# Antibody Fv design against a muconolactone isomerase domain-containing protein

The target was a muconolactone isomerase domain-containing protein from Actinomycetes.

Target sequence (residues unprefixed): MPTFMVIATFDPETDLPQMKSVIAEEVAQVKVLQGEGRLTSLHISSARGTVFLGILAEDAAEAQATVQTLPMAKWWAIDVYPTDQPPA

Starting Fv (heavy chain H: and light chain L:, each numbered sequentially): VH: QVQLVESGGGLVKPGGSLRLSCAASGFTFSSYFMTWIRQAPGQGLEWVSYINQGGSTIYYADSVKGRFTISRDNAKNSLFLQMNSLRVEDTAVYYCARQFTSNSFRVWGQGTTVTVSS VL: DIQMTQSPSSLSASVGDRVTITCRASQSIVHNLNWYQQKPGKAPKLLIYAANLLQSGVPSRFSGSGSGTDFTLTISSLQPEDFATYYCQQSFLNASITFGQGTRLEIK

Computed backbone of the complex, before any changes:
Amino acid sequence: MPTFMVIATFDPETDLPQMKSVIAEEVAQVKVLQGEGRLTSLHISSARGTVFLGILAEDAAEAQATVQTLPMAKWWAIDVYPTDQPPA
Amino acid sequence: QVQLVESGGGLVKPGGSLRLSCAASGFTFSSYFMTWIRQAPGQGLEWVSYINQGGSTIYYADSVKGRFTISRDNAKNSLFLQMNSLRVEDTAVYYCARQFTSNSFRVWGQGTTVTVSS
Amino acid sequence: DIQMTQSPSSLSASVGDRVTITCRASQSIVHNLNWYQQKPGKAPKLLIYAANLLQSGVPSRFSGSGSGTDFTLTISSLQPEDFATYYCQQSFLNASITFGQGTRLEIK
């Protein structure tokens, strides 16, 4: 099953109070996806308003659908990159 | 003022080509995904293509794949749509739009009209 | 592609009426549904994003609800300036963005 790199950028016009109101649900859903083995890595660049998510999925559509289960995805512009293992 | 202005529309025969331009001002153009959406006369809205901030990710509607090419020049704050092998069904007003959160489109240009007829 | 079906195709209503317009997706799009208003000769205007989030500067008489496959746009008290065509648009997957066919609202 391939890994996708999902790059999620917060829109500069994000309604911060409303986005912050879902932080607890976001944390809970992150733990669900990690426990299912679907979310393999998570990195946040606060300075750039960007989240990097490693997603295990069969294709790009499933990778995007997985990220869409996160409450904060309502405020993201989402880009999905297929990835390969480097040559041995 | 945030503004998008389309140009390059016109009358063209089937099989011909046109290049649409969209000039952006009032925002950091390179920070946004950009989109083309069209509307045939008396019809609804149809998504055509989008391009991410740097041009590394591009998608097309099936109806235009292989015929249309989206591109951007971030130094000139400009979005483009190269339309080749035009068909009568490509007749529409073409809008450029700035993508917003949740793949919504908040900022739209006024549109430029493309008419494809014999 | 995910098909979006709006109902009704058109309707007439009086100032002050409560109006509802529905949008159905051919498969679950969770909350990835946006609503637009388009007046004749103008570009569309975003009203609602992510099913129920009101876009800045849009009057509070507009609201959105629903998730999964069934979505509703409500105008709680119709105003004369609300004469327009309304579109829903799904954005669940980047490679497949589609609009509903539109609902024409006429003010009687």
């Amino acid at each position: 099953m391939p890994t996708f790199m999902v790059i999620a950028t917060f829109d500069p016009e994000t309604d911060l109070p409303q986005m912050k109101s879902v932080i607890a649900e976001e944390v809970a859903q992150v733990k669900v996806l990690q426990g299912e083995g679907r979310l393999t890595s998570l990195h946040i660049s606060s300075a750039r308003g960007t989240v990097f998510l490693g997603i295990l999925a069969e294709d790009a559509a499933e990778a995007q659908a997985t990220v869409q289960t996160l409450p904060m995805a309502k405020w993201w512009a989402i880009d999905v990159y297929p990835t390969d293992q480097p040559p041995a | 003022q945030v503004q998008l202005v389309e140009s390059g529309g016109g009358l063209v025969k089937p099989g011909g080509s046109l290049r649409l331009s969209c000039a952006a001002s009032g925002f950091t153009f390179s920070s946004y995904f950009m989109t083309w959406i069209r509307q045939a006369p008396g019809q609804g809205l149809e998504w055509v293509s989008y391009i991410n901030q740097g041009g590394s990710t591009i998608y097309y509607a099936d109806s235009v794949k292989g015929r249309f090419t989206i591109s951007r020049d971030n130094a000139k704050n400009s979005l483009f749509l190269q339309m080749n092998s035009l068909r009568v069904e490509d007749t529409a007003v073409y809008y450029c739009a700035r993508q917003f959160t949740s793949n919504s489109f908040r900022v739209w240009g006024q549109g430029t009209t493309v008419t494809v007829s014999s | 592609d995910i098909q979006m079906t709006q109902s009704p195709s058109s309707l007439s209503a009086s100032v002050g009426d409560r109006v509802t317009i529905t949008c159905r997706a051919s498969q679950s799009i969770v909350h990835n549904l946006n609503w637009y208003q388009q007046k004749p000769g103008k570009a569309p205007k975003l009203l609602i994003y992510a099913a129920n989030l009101l876009q800045s500067g849009v009057p509070s008489r507009f609201s959105g609800s629903g998730s999964g496959t069934d979505f509703t746009l409500t105008i709680s008290s119709l105003q004369p300036e609300d004469f327009a065509t309304y579109y829903c648009q799904q954005s669940f997957l980047n490679a497949s963005i589609t609009f509903g066919q539109g609902t024409r609202l006429e003010i009687k």

All structures and binding effects here were computed, and only experiments could confirm them.

## 1. H:p.Arg106Val and L:p.Tyr49Ile

This pair of mutations was disfavored by the calculation, so the starting design remained the baseline. H:Arg106 in CDR-H3 had formed a salt bridge with target Glu13, while framework residue L:Tyr49 had grazed Lys74 and Trp75. Neither replacement kept a steady contact. The lost charge pair was a plausible cause, though either mutation could have contributed.

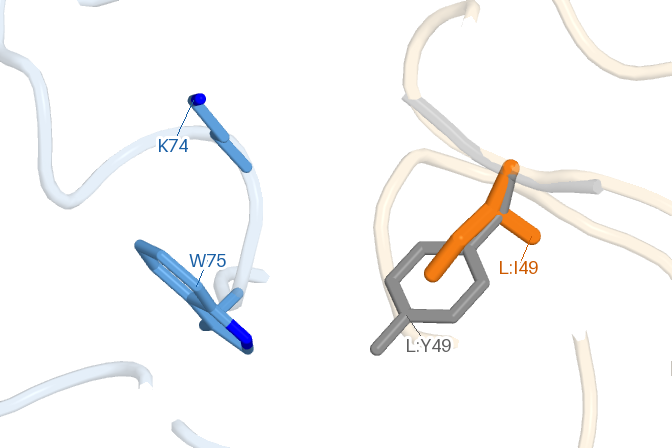
L:p.Tyr49Ile near target Lys74 and Trp75, with the old side chain gray, the new one orange and target residues blue. In every panel, a dashed line is a polar contact in that particular model; the text follows the consensus of the predictions, so the two can differ.

## 2. H:p.Arg106Asn and L:p.Leu93Phe

Predicted affinity decreased with these mutations, and both were dropped. Neutral H:Asn106 gave up the salt bridge to Glu13. In CDR-L3, L:Leu93 had rested against the target helix at Ala61 and Gln64, but the larger phenylalanine touched only Ala61. Their separate effects could not be resolved.

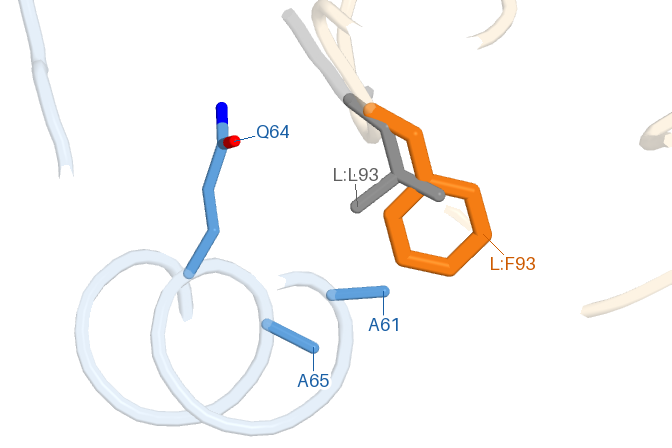
L:p.Leu93Phe beside target Ala61, Gln64 and Ala65.

## 3. H:p.Asn52Val and L:p.Ala50Asp

The calculation strongly disfavored this candidate, which was discarded. H:Asn52 in CDR-H2 had hydrogen-bonded to Asp79, and L:Ala50 in CDR-L2 had lain against Lys74. No reliable binding arrangement emerged, so the new contacts were unknown. Valine's side chain cannot hydrogen-bond, and aspartate may have been costly to bury even near a lysine, but both explanations were conjecture.

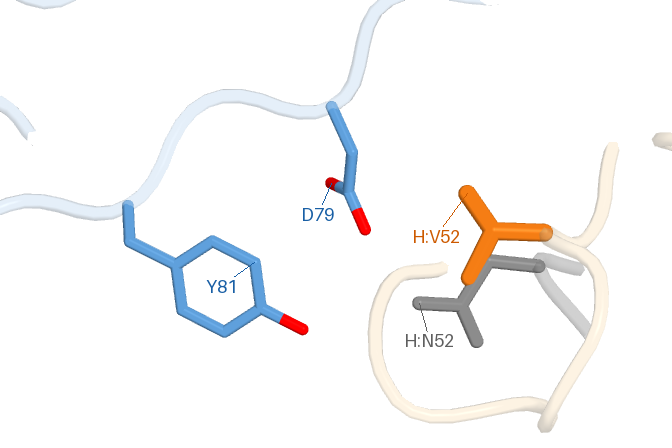
H:p.Asn52Val with target Asp79 and Tyr81.

## 4. H:p.Ser56Thr

H:p.Ser56Thr left predicted affinity about the same and was not adopted. At this CDR-H2 position, threonine preserved serine's hydrogen bond to Tyr81. Both carry a hydroxyl, and the extra methyl group apparently added little.

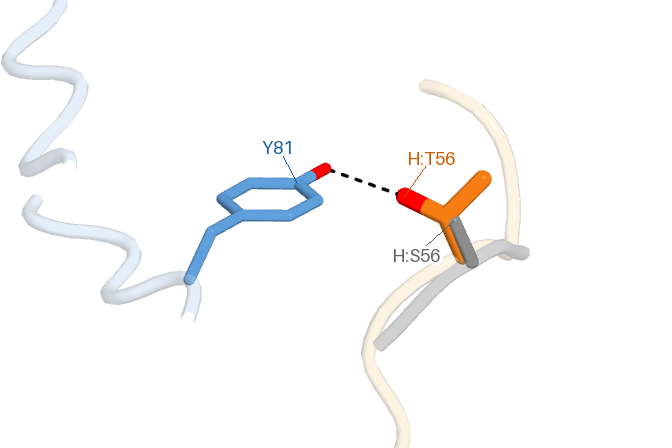
H:p.Ser56Thr next to target Tyr81.

## 5. L:p.Asn94Ala

The calculation was largely indifferent to L:p.Asn94Ala, so the baseline stood. L:Asn94 in CDR-L3 had hydrogen-bonded to Gln64 and the Ile78 backbone, whereas alanine merely packed against Gln64. A new bond from the L:Ser91 backbone to Gln64 may have compensated, or the asparagine's bonds may have been worth little.

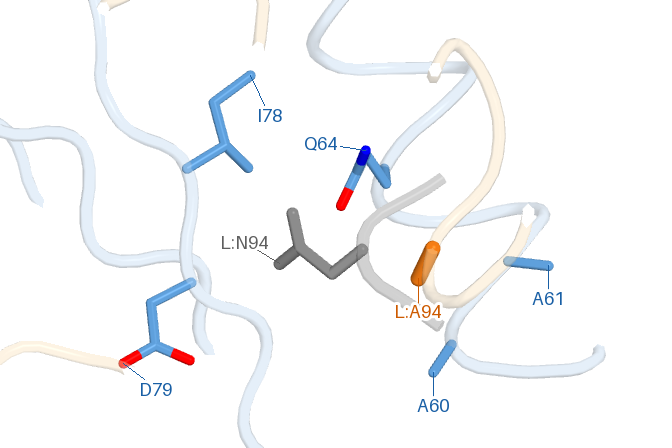
L:p.Asn94Ala among target Ala60, Ala61, Gln64, Ile78 and Asp79.

## 6. H:p.Thr101Ser

With H:p.Thr101Ser the modelled interface improved, and this candidate became the baseline. The CDR-H3 threonine had packed against Asp11 and Trp75. Serine stayed against Trp75 and hydrogen-bonded to Asp11 through both side chain and backbone. Shedding the methyl group probably let the hydroxyl approach the carboxylate.

Nearby, H:Phe100 gained contact with Trp76, H:Ser102 bonded to the Lys74 backbone and L:Tyr49 bonded to Trp75, although H:Phe33 and H:Thr57 lost touch with Asp79.

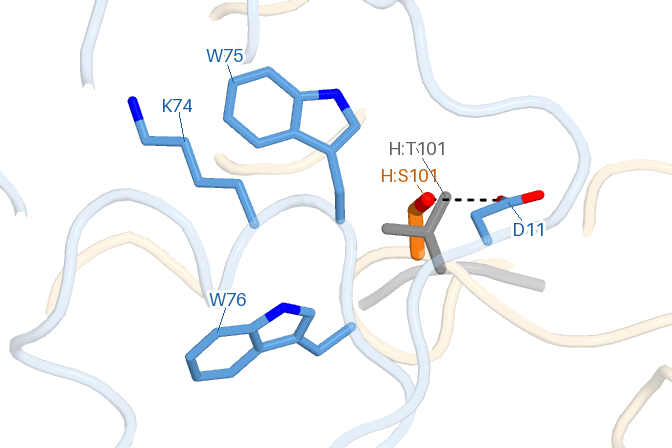
H:p.Thr101Ser with target Asp11, Lys74, Trp75 and Trp76.

## 7. H:p.Tyr32Phe

This mutation was expected neither to help nor to hurt appreciably, and tyrosine was retained. The CDR-H1 ring still rested on Pro12, but the hydrogen bond to Glu13 disappeared with the hydroxyl. That bond therefore seemed dispensable.

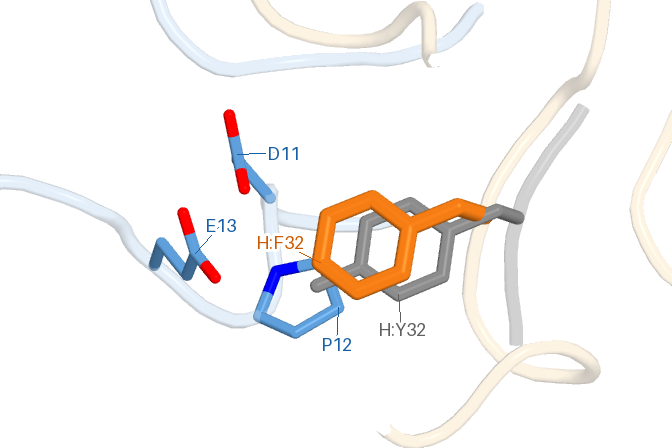
H:p.Tyr32Phe by target Asp11, Pro12 and Glu13.

## 8. H:p.Arg98His

Predicted affinity hardly moved with H:p.Arg98His, leaving the baseline in place. The CDR-H3 arginine had formed a salt bridge with Glu13, while histidine made no lasting target contact. H:Arg106 now packed against Glu13 as well, and may have covered for the missing charge.

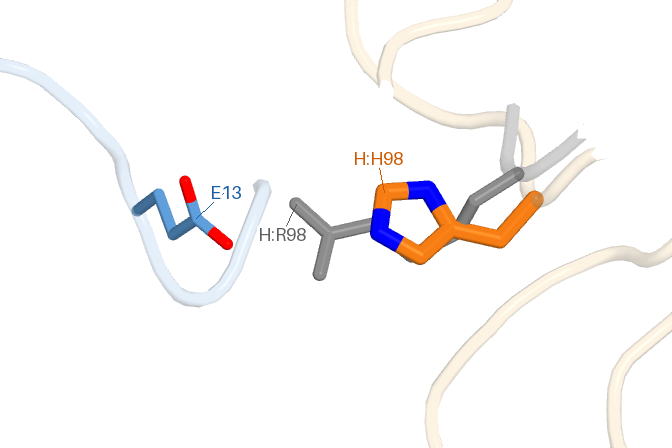
H:p.Arg98His near target Glu13.

## 9. H:p.Ser56Gly and L:p.Leu93Gly

Together, these mutations were expected to enhance affinity, and both entered the baseline. H:Gly56 gave up the bond to Tyr81. L:Gly93 exchanged leucine's packing on Ala61 for backbone hydrogen bonds to Gln64 and Gln68, perhaps because glycine let the loop settle differently against the helix.

H:Gln53 also bonded to Thr9 and H:Thr57 regained Asp79, while backbone bonds from H:Ser101, L:Phe92 and L:Asn94 were lost. This candidate alone could not apportion the benefit.

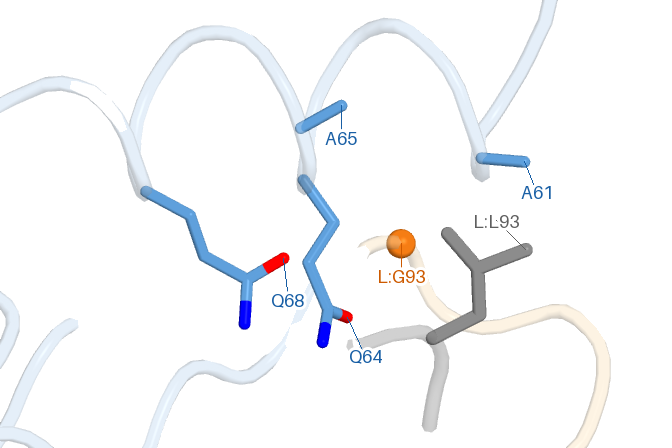
L:p.Leu93Gly alongside target Ala61, Gln64, Ala65 and Gln68.

## 10. L:p.Gly93Leu

Restoring leucine through L:p.Gly93Leu was expected to reduce affinity, so glycine stayed. Packing on Ala61 returned at the expense of this position's backbone bonds to Gln64 and Gln68. L:Asn32 and L:Ser91 also lost Gln68, although L:Phe92 and L:Asn94 recovered bonds to the helix. Because H:Gly56 was unchanged, the comparison showed that L:Gly93 contributed in its own right.

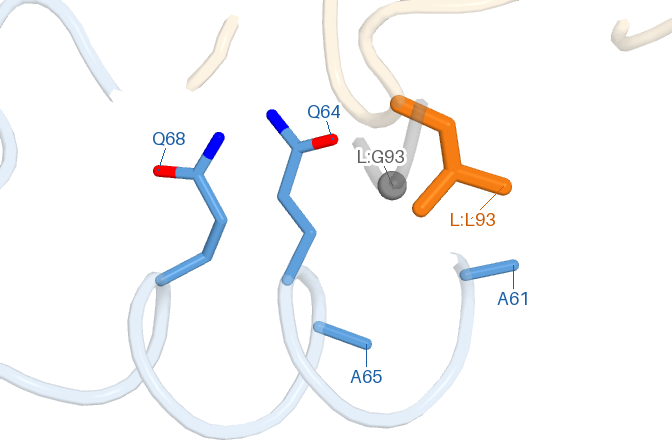
L:p.Gly93Leu with target Ala61, Gln64, Ala65 and Gln68.

## 11. H:p.Phe33Arg

The modelled interface deteriorated sharply with H:p.Phe33Arg, which was rejected. Arginine packed on Ala77, as the CDR-H1 phenylalanine had, but formed no salt bridge with nearby Asp79. H:Gln53 and H:Phe100 lost Thr9, and H:Thr57 lost its bond to Asp79. An unpaired charge on a flexible side chain probably suited this strand surface less well than an aromatic ring.

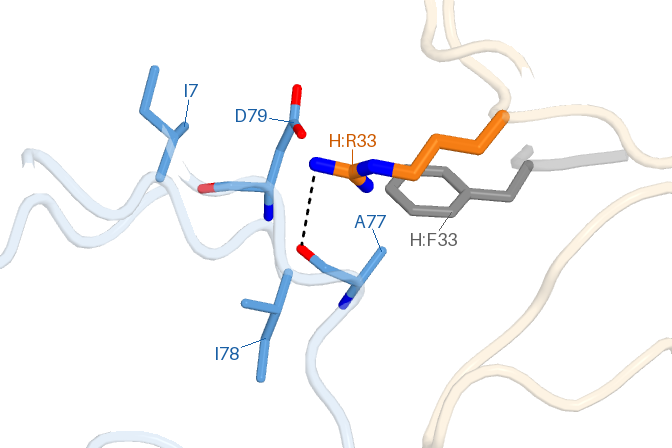
H:p.Phe33Arg near target Ile7, Ala77, Ile78 and Asp79.

## 12. H:p.Gly56Ser and H:p.Arg106Asp

This combination was expected to hurt binding and was not carried forward. H:Ser56 recovered the bond to Tyr81. H:Arg106 had bridged to both Asp11 and Glu13, whereas aspartate put a negative charge close to Glu13. Repulsion and the lost salt bridges were the likelier explanation, although the mutations were not separated.

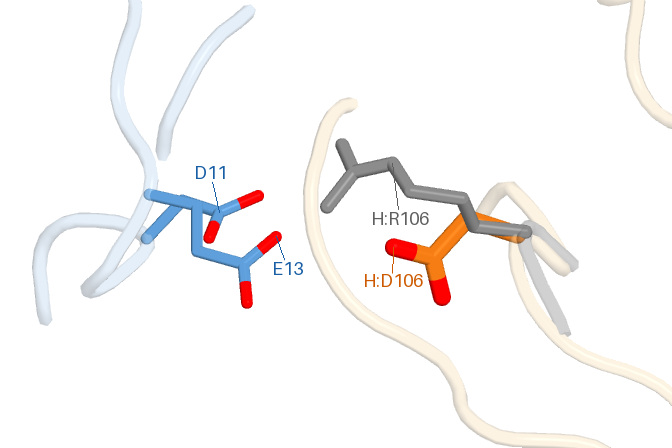
H:p.Arg106Asp near target Asp11 and Glu13.

## 13. L:p.Asn94Leu

Predicted affinity increased with L:p.Asn94Leu, making this the new baseline. Asparagine had by now been packing on Ala60 and Gln64 without hydrogen bonds. Leucine kept those contacts and added Ala61. The alanine-lined helix surface likely favored a nonpolar side chain with more reach than the alanine of candidate 5.

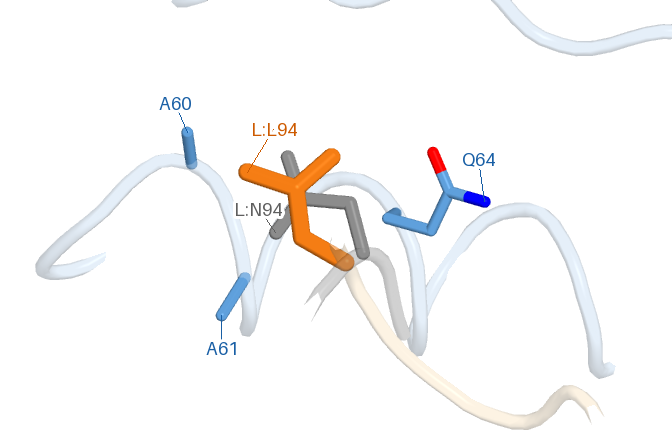
L:p.Asn94Leu against target Ala60, Ala61 and Gln64.

## 14. H:p.Ser101Ile

H:p.Ser101Ile was expected to reduce affinity greatly, and serine was kept. Isoleucine replaced the hydrogen bond to Asp11 with packing on Asp11 and Trp75. H:Phe100 lost Trp76, and L:Tyr49 lost its bond to Trp75. Like the original threonine, isoleucine branches close to the backbone and may have crowded the site, while also offering the carboxylate no hydroxyl.

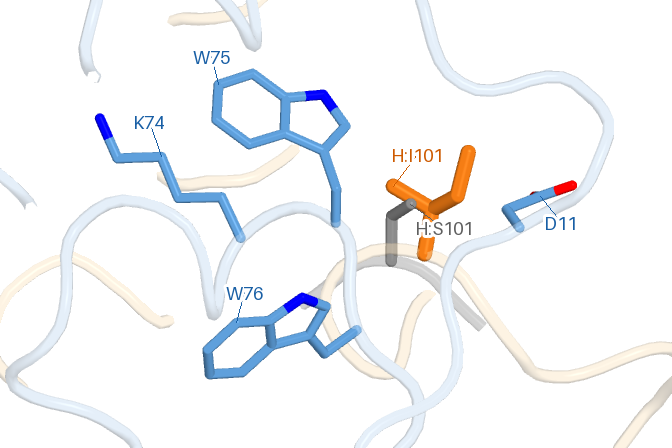
H:p.Ser101Ile among target Asp11, Lys74, Trp75 and Trp76.

## 15. H:p.Ser31Gly

H:p.Ser31Gly made little difference to the modelled interface and was not adopted. The CDR-H1 serine had only brushed Pro12, and glycine made no persistent contact, suggesting a peripheral position.

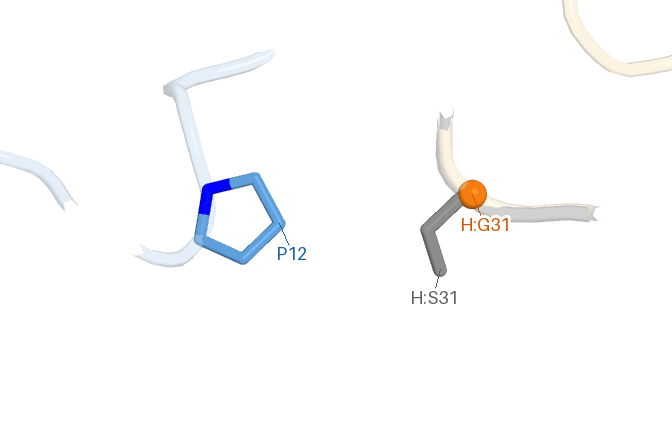
H:p.Ser31Gly near target Pro12.

## Final design and target preferences

Candidate 13 was the best overall, carrying H:p.Ser56Gly, H:p.Thr101Ser, L:p.Leu93Gly and L:p.Asn94Leu. The calculation strongly favored it over the starting design and placed its interface with confidence.

Final sequences: VH: QVQLVESGGGLVKPGGSLRLSCAASGFTFSSYFMTWIRQAPGQGLEWVSYINQGGGTIYYADSVKGRFTISRDNAKNSLFLQMNSLRVEDTAVYYCARQFSSNSFRVWGQGTTVTVSS VL: DIQMTQSPSSLSASVGDRVTITCRASQSIVHNLNWYQQKPGKAPKLLIYAANLLQSGVPSRFSGSGSGTDFTLTISSLQPEDFATYYCQQSFGLASITFGQGTRLEIK

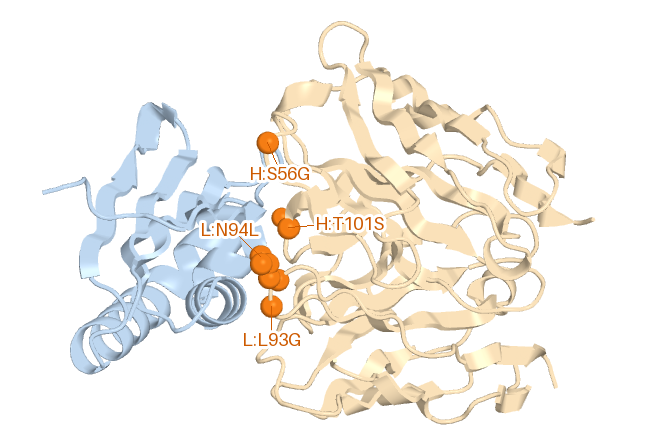
The final complex, with the target pale blue, the binder pale orange and side chains that differ from the start as orange spheres.

At the target's acidic Asp11–Glu13 loop, the predictions favored small, hydroxyl-bearing H:Ser101 and positively charged H:Arg106. Every candidate lacking that arginine fared worse, though each carried a second mutation. H:Phe100, never varied, covered Thr9 through Pro12 along with Trp76 and Ala77.

On the strands, the favored design placed aromatic H:Phe33 on Ala77, with polar H:Asn52 and H:Thr57 bonded to Asp79 and H:Gln53 to Thr9. Along the helix, the predictions preferred L:Gly93, whose backbone bonded to Gln68, and hydrophobic L:Leu94 over Ala60, Ala61 and Gln64. L:Tyr49, L:Ala50 and L:Leu53 met the Lys74–Trp75 patch but were not individually tested.

The predictions argued against branched side chains at H:101, arginine at H:33, bulk at L:93, combining H:Val52 with L:Asp50 and, probably, removing or reversing the charge at H:106. They tolerated the substitutions tried at H:31, H:32, H:56 and H:98.